# Designing a minibinder for RNA polymerase sigma-70

The target is RNA polymerase subunit sigma-70 from *Pedobacter miscanthi*.

Target sequence: MILTELMKDEELVARLKAGDHKAFGTIYNRYKGPLFRHALRMLRNEEEAEDILHELFAALWTKANQYDSSVPLASFLYRALRNRIYNHMAYSKVRARYVESLQNHIQSGKNITDEQLRERELSELIEREVASLPPQMRRIFELSRKANLSHREIAELMNLADNTVKKQISLAIGVLRKKLQYIILFFSVL

Starting binder: MRRRSRRRADNDDAFRFFLRRLLRSIAAFGVLKRRFPNNPEEIEEYFAESFDELLAELEAFLAAQ

Structure prediction before any mutation:
């Protein structure tokens, strides 16, 4: 029998703050079952409950010195578990709602005319940024997109190596990424 | 000439598809910001990841041509 199994929670916490792996293991074994059952009841998903439980105990181990010993350990663990579950559920609902909202937006058709108008506006803004690219990069990107030429065809036309054309297209996308961040801010305020 | 015309349409179609997906992501980002005003950094990170994915898909498509 491990000596720490007989200890009260207060002593286990004191040893945990001192870095005692056996005290941590005893706390884990004492509370893992009840905490898992609580998480499973709230989440109704075994994999999620296990993940949250492991996150909770990892945080306990790494942040033990921040634990306020005036709060009983059980009370602290159940509160920390509930907070992690609520944050997980809120985060999951945000992502699920985003995907569903996008799918519903596509299917409803109510905003099709607005989307076509805003698509033209966004395209015009992007074309202005393309026009400001370095001349060779701009030419290569435009031949790929608008003339639908292969990398080899562009390379022959411009007397460049195939790999140079591939690199210029990749660099053009990288430059546009930075510029598109500002365009996105513009459209997100509207 | 027929081969070039078919590839030209595919790349321009891919770019327009990218634009529509980007606009939908921007609209969703605005909705999420209004609905979850207390989590702006989380929502911005999620959108930044979605934007990076859209750009990577466009780049990969153009690179395959």
């Amino acid at each position: 029998m491990i000596l720490t199994e007989l200890m009260k929670d207060e002593e286990l916490v004191a040893r945990l703050k001192a870095g005692d792996h056996k005290a941590f293991g005893t706390i884990y074994n004492r509370y893992k079952g009840p905490l898992f059952r609580h998480a499973l009841r709230m989440l109704r998903n075994e994999e999620e409950a296990e993940d949250i439980l492991h996150e909770l105990f990892a945080a306990l181990w790494t942040k033990a010195n921040q634990y306020d010993s005036s709060v009983p350990l059980a009370s602290f663990l159940y509160r920390a578990l509930r907070n992690r579950i609520y944050n997980h559920m809120a985060y999951s609902k945000v992502r699920a709602r985003y995907v569903e909202s996008l799918q519903n937006h596509i299917q409803s058709g109510k905003n099709i005319t607005d989307e076509q108008l805003r698509e033209r506006e966004l395209s015009e803004l992007i074309e202005r940024e393309v026009a400001s690219l370095p001349p060779q990069m701009r030419r290569i990107f435009e031949l790929s997109r608008k003339a639908n030429l292969s990398h080899r065809e562009i390379a022959e036309l411009m007397n460049l190596a195939d790999n140079t054309v591939k690199k210029q297209i990749s660099l053009a996308i990288g430059v546009l990424r930075k510029k598109l961040q500002y365009i996105i801010l513009f459209f997100s305020v509207l | 000439m027929r081969r070039r015309s078919r590839r030209r349409a595919d790349n321009d179609d891919a770019f327009r598809f990218f634009l529509r997906r980007l606009l939908r992501s921007i609209a969703a980002f605005g909705v999420l910001k209004r609905r979850f005003p207390n989590n702006p950094e989380e929502i911005e990170e999620y959108f930044a990841e979605s934007f990076d994915e859209l750009l990577a898909e466009l780049e990969a498509f153009l690179a395959a041509q």

All structures and binding effects here are computed estimates that only experiments could confirm.

## L55I and E59D

The first variant combines L55I and E59D in the binder's second helix, and it ranks worse. Neither it nor the starting design has a reliably predicted position on the target, so contacts cannot explain the drop. Both changes are discarded.

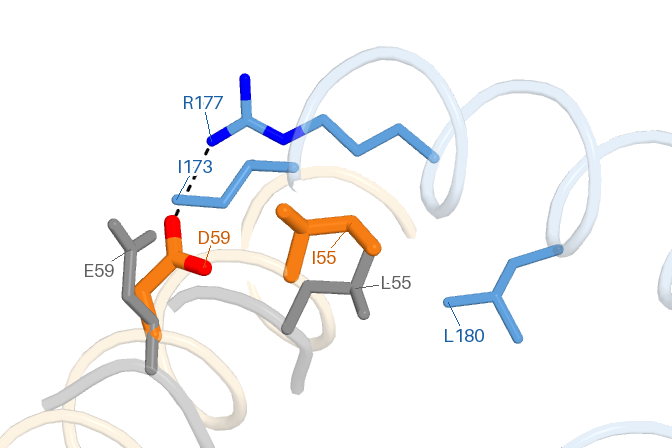
L55I and E59D near target Ile173, Arg177 and Leu180, with old side chains in gray, new ones in orange and target residues in blue. In every panel, a dashed line is a polar contact in that particular model; a bond that most other predictions lack is treated as absent in the text.

## R4H

R4H, in the loop at the binder's N terminus, leaves the ranking about the same. The binding mode is still uncertain, and the starting design remains the parent sequence.

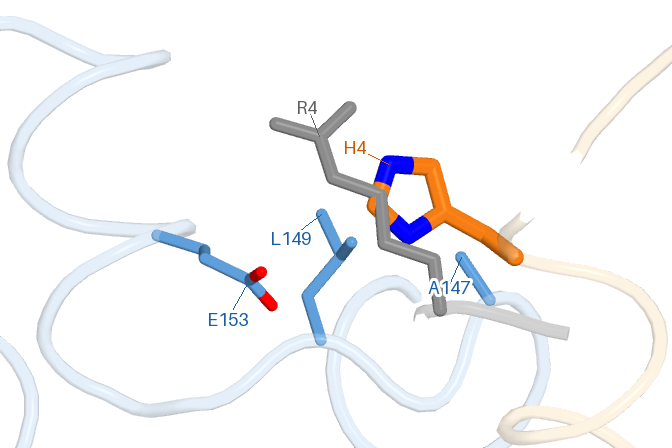
R4H with target Ala147, Leu149 and Glu153.

## V31R and F51A

Together, V31R and F51A are predicted to stabilize the complex. The binder now takes a defined position, with its Ala51 in the second helix resting against target Leu180 and Ile184. Arg31, in the first helix, finds no consistent partner. Removing a bulky ring may let the second helix settle, but the two effects cannot be separated. Both changes are kept.

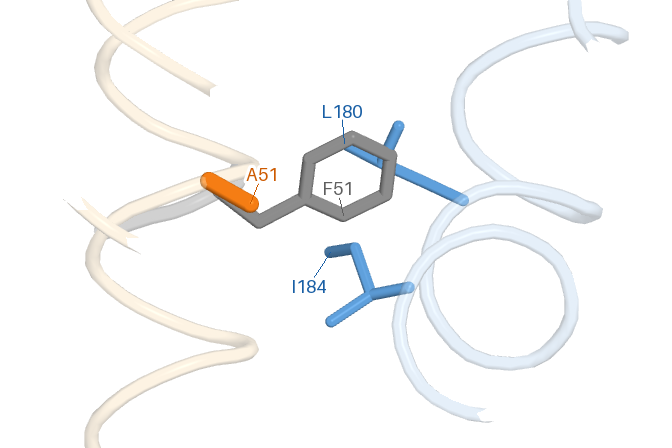
F51A beside target Leu180 and Ile184.

## N11P

With N11P, the design is expected to be a weaker binder. Asn11, early in the first helix, hydrogen-bonds to target Ser144, lies against Arg145 and bonds through its backbone to Asn148. Proline has neither a polar side chain nor a backbone NH, which may explain why the variant's placement becomes uncertain. Asn11 stays.

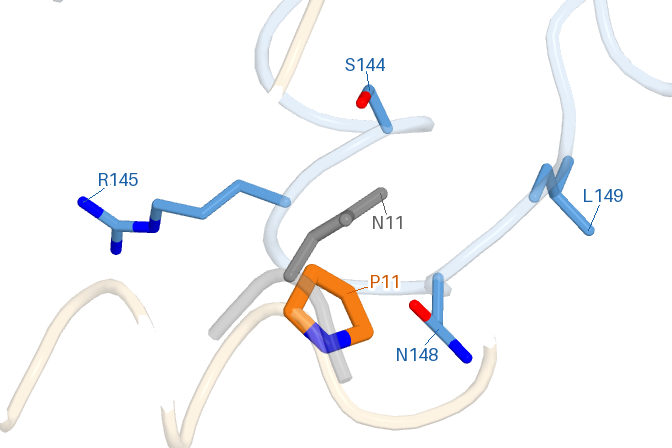
N11P overlaid on the parent sequence's pose, with target Ser144, Arg145 and Asn148.

## L19Y

L19Y is predicted to destabilize the complex severely. Leu19, on the first helix, fits against target Glu119, Leu122 and Ser123, whereas the tyrosine variant has no dependable binding mode. The ring is probably too large for this spot, and the change is rejected.

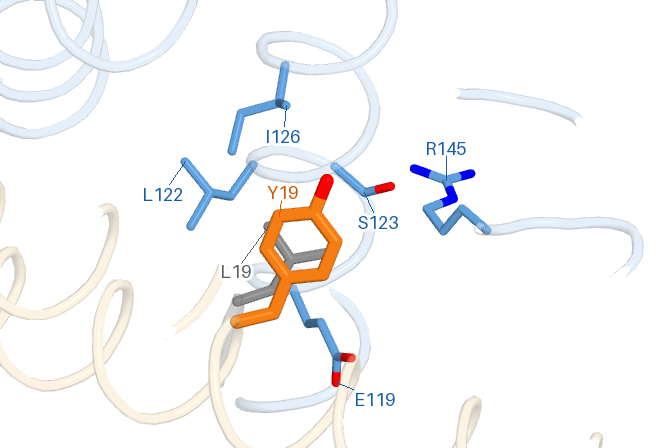
L19Y overlaid on the parent sequence's pose, with target Glu119, Leu122 and Ser123.

## A51L

The A51L variant ranks better and becomes the parent sequence. Leucine keeps alanine's contact with target Leu180 and trades Ile184 for Gln181. The binder shifts, bringing its Ile26 onto target Ile184 and its Phe29 onto Leu185. Binder Glu45 gains a salt bridge to target Arg79, while binder Glu59 loses one to Arg177. A medium-sized aliphatic side chain seems to fill this largely hydrophobic patch more fully than alanine.

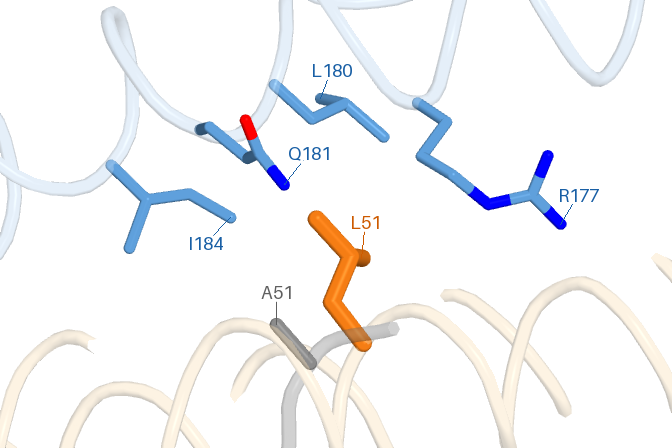
A51L among target Arg177, Leu180, Gln181 and Ile184.

## F36L and L51Q

Pairing F36L with L51Q gives a design expected to be a much weaker binder, and its placement is no longer clear. Phe36, in the loop between the binder's helices, had touched target Met42 and Tyr86, and Leu51 had covered Leu180 and Gln181. The smaller loop residue or the polar amide beside target Leu180 could be responsible, or both. Neither is kept.

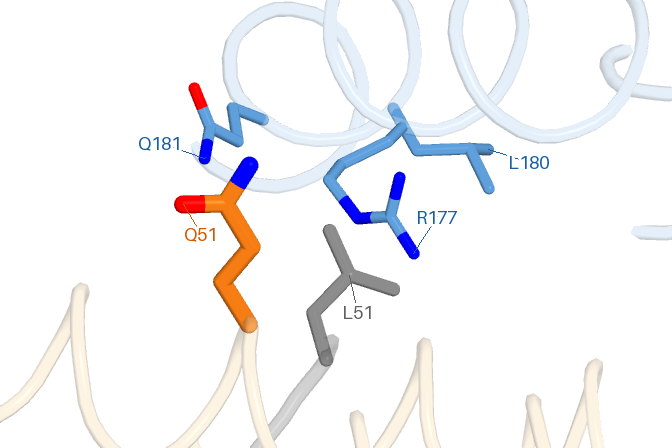
L51Q overlaid on the parent sequence's pose, with target Arg177, Leu180 and Gln181.

## D12E

D12E is predicted to stabilize the complex and is carried forward. Both acids at this first-helix position form a salt bridge and a backbone hydrogen bond with target Arg145. Elsewhere, binder Leu22 leaves target Ile184 and binder Leu62 leaves Ile169. Glutamate's extra reach might ease the pairing, but the contacts themselves do not explain the gain.

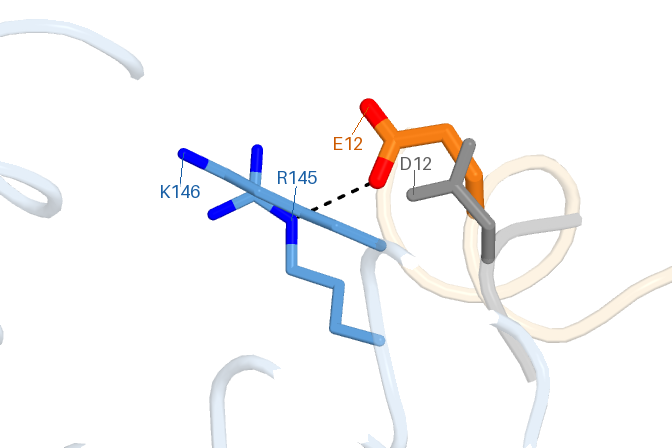
D12E beside target Arg145 and Lys146.

## F17N

Making F17N in the first helix yields a variant that ranks worse. Neither side chain consistently touches the target, yet the binder moves. Its Lys33 reaches target Ser188, while its Asp10, Asn11 and Ala28 lose packing against Asn148, Ser144 and Ala90, respectively. The effect is presumably indirect, and Phe17 is retained.

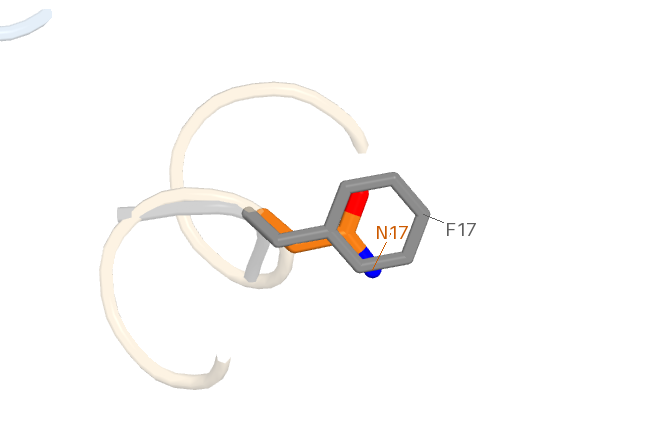
F17N, with no target residue close enough to be drawn.

## F17M

F17M also gives a weaker predicted binder and is dropped. Methionine makes no lasting target contact either, and the binder again shifts, with its Asp10 leaving target Asn148 as its Arg7 bonds there. Because methionine is hydrophobic and suits helices, the ring itself may matter, perhaps in supporting the binder's shape.

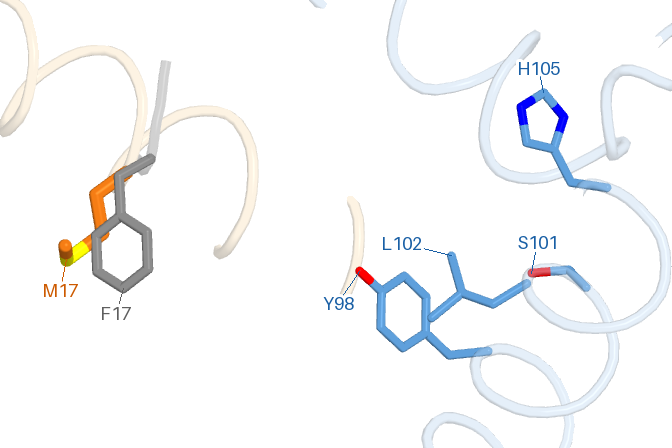
F17M with target Tyr98, Ser101, Leu102 and His105.

## L19V

The variant carrying L19V is expected to be a stronger binder. Valine keeps leucine's contacts with target Leu122 and Ser123 and gives up Glu119. Meanwhile, binder Phe18 reaches target Leu180 and binder Phe47 reaches Gln181. Taken with the tyrosine result, this suggests a tight space where a smaller side chain lets the helices seat better. Val19 joins the parent sequence.

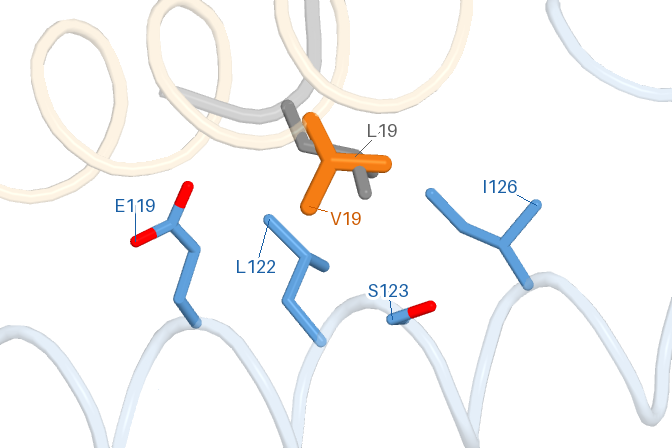
L19V among target Glu119, Leu122, Ser123 and Ile126.

## D52M

After D52M, the design ranks far worse. Asp52, on the second helix, forms a salt bridge with target Arg177, which neutral methionine only grazes. The binder shifts, and its Phe47 comes away from target Gln181 and Ile183. The charge pair probably anchors this helix, so Asp52 stays.

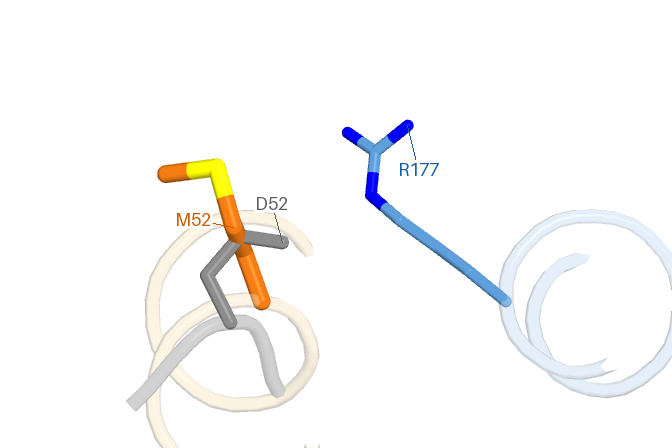
D52M next to target Arg177.

## F36Y

F36Y makes essentially no difference to predicted binding. Phe36 lies against target Met42, Tyr86 and Met89, while tyrosine holds no stable contact, and binder Arg6 gains a hydrogen bond to target Asn104. These loop contacts therefore look dispensable, which hints that L51Q was the costlier half of the earlier pair. The parent sequence is unchanged.

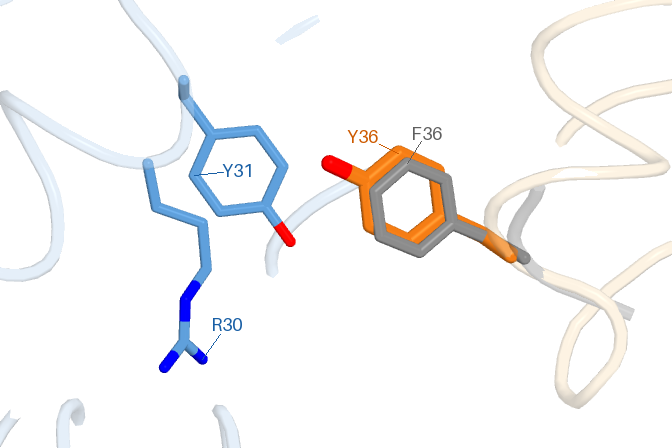
F36Y with target Arg30 and Tyr31.

## L32E

A large predicted destabilization of the complex follows L32E. Leu32, late in the first helix, nestles against target Tyr86 and Met89, and glutamate loses both. The binder also shifts, costing packing at its Asp10, Asn11 and Phe36. A charged group likely suits this aromatic and methionine surface poorly, and the change is discarded.

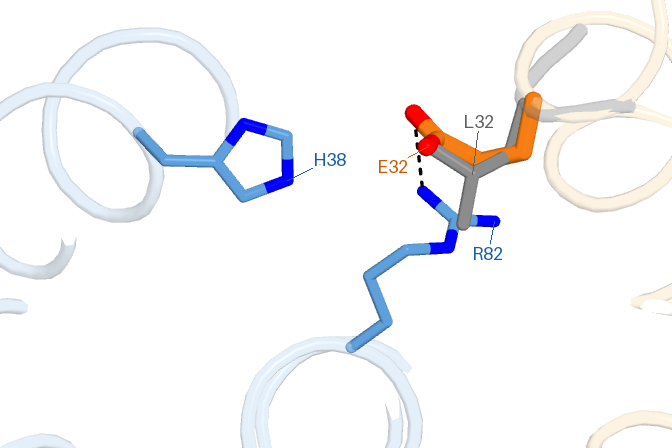
L32E with target His38 and Arg82.

## L23F and A63Q

The combination of L23F and A63Q ranks better and is kept. On the first helix, Phe23 retains leucine's contacts with target Arg118, Glu119, Leu122 and Phe187, and adds Glu115. Near the end of the second helix, Ala63 only brushed target His151. Gln63 hydrogen-bonds to His151, Ser170 and the backbone of Lys166, and touches Ile169.

Elsewhere, binder Val19 and Leu62 gain target Ile126 and Phe141, while binder Phe18, Phe36 and Phe47 lose some packing. Both the broader ring and the new hydrogen bonds could help, but neither change is tested alone.

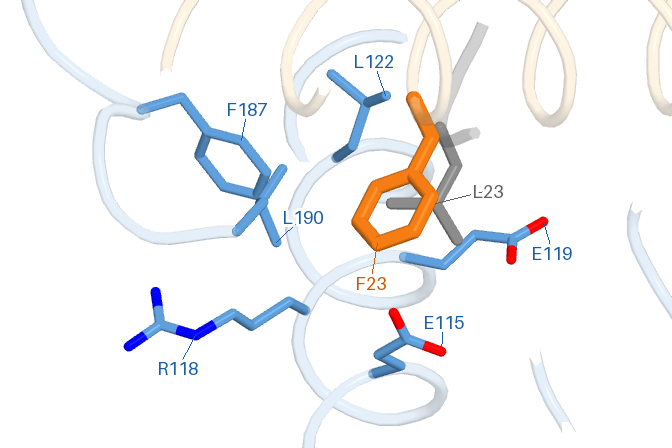
L23F among target Glu115, Arg118, Glu119, Leu122 and Phe187.

## The resulting design

This last variant is the best overall. It carries D12E, L19V, L23F, V31R, F51L and A63Q, ranks far better than the start, and has a confidently predicted interface.

Final binder: MRRRSRRRADNEDAFRFFVRRLFRSIAAFGRLKRRFPNNPEEIEEYFAESLDELLAELEAFLQAQ

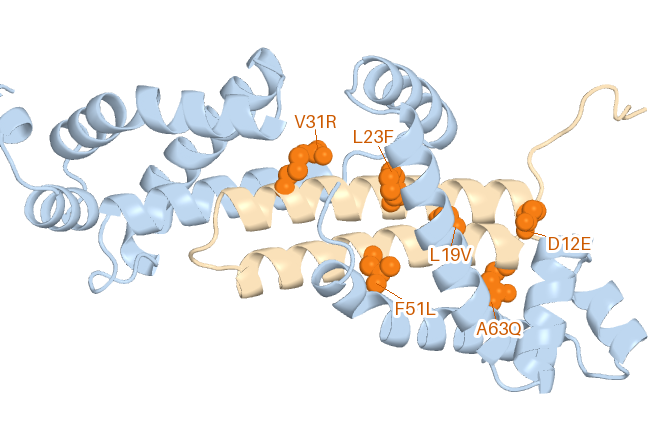
The final complex, with the target in pale blue, the binder in pale orange and the changed side chains as orange spheres.

## What this target wants from a binder

The predictions favor hydrophobic side chains matched to the available space: compact valine at binder position 19 against target Ser123 and Ile126, leucine at 32 against Tyr86 and Met89, and leucine at 51 against Leu180. Binder Phe15, Ile26, Phe47, Leu55 and Leu62 add further packing, though they are never varied individually.

They also favor specific polar partners: binder Asn11 for target Ser144 and Asn148, glutamate at 12 for Arg145, and aspartate at 52 for Arg177. Binder Phe23, by target Leu122 and Phe187, and Gln63, by His151 and Ser170, are supported as a pair.

The computed results argue against proline at binder position 11, a bulky ring at 19, an acid at 32, losing the charge at 52 and, less certainly, a polar residue at 51. They also favor keeping Phe17, even though it makes no consistent contact with the target.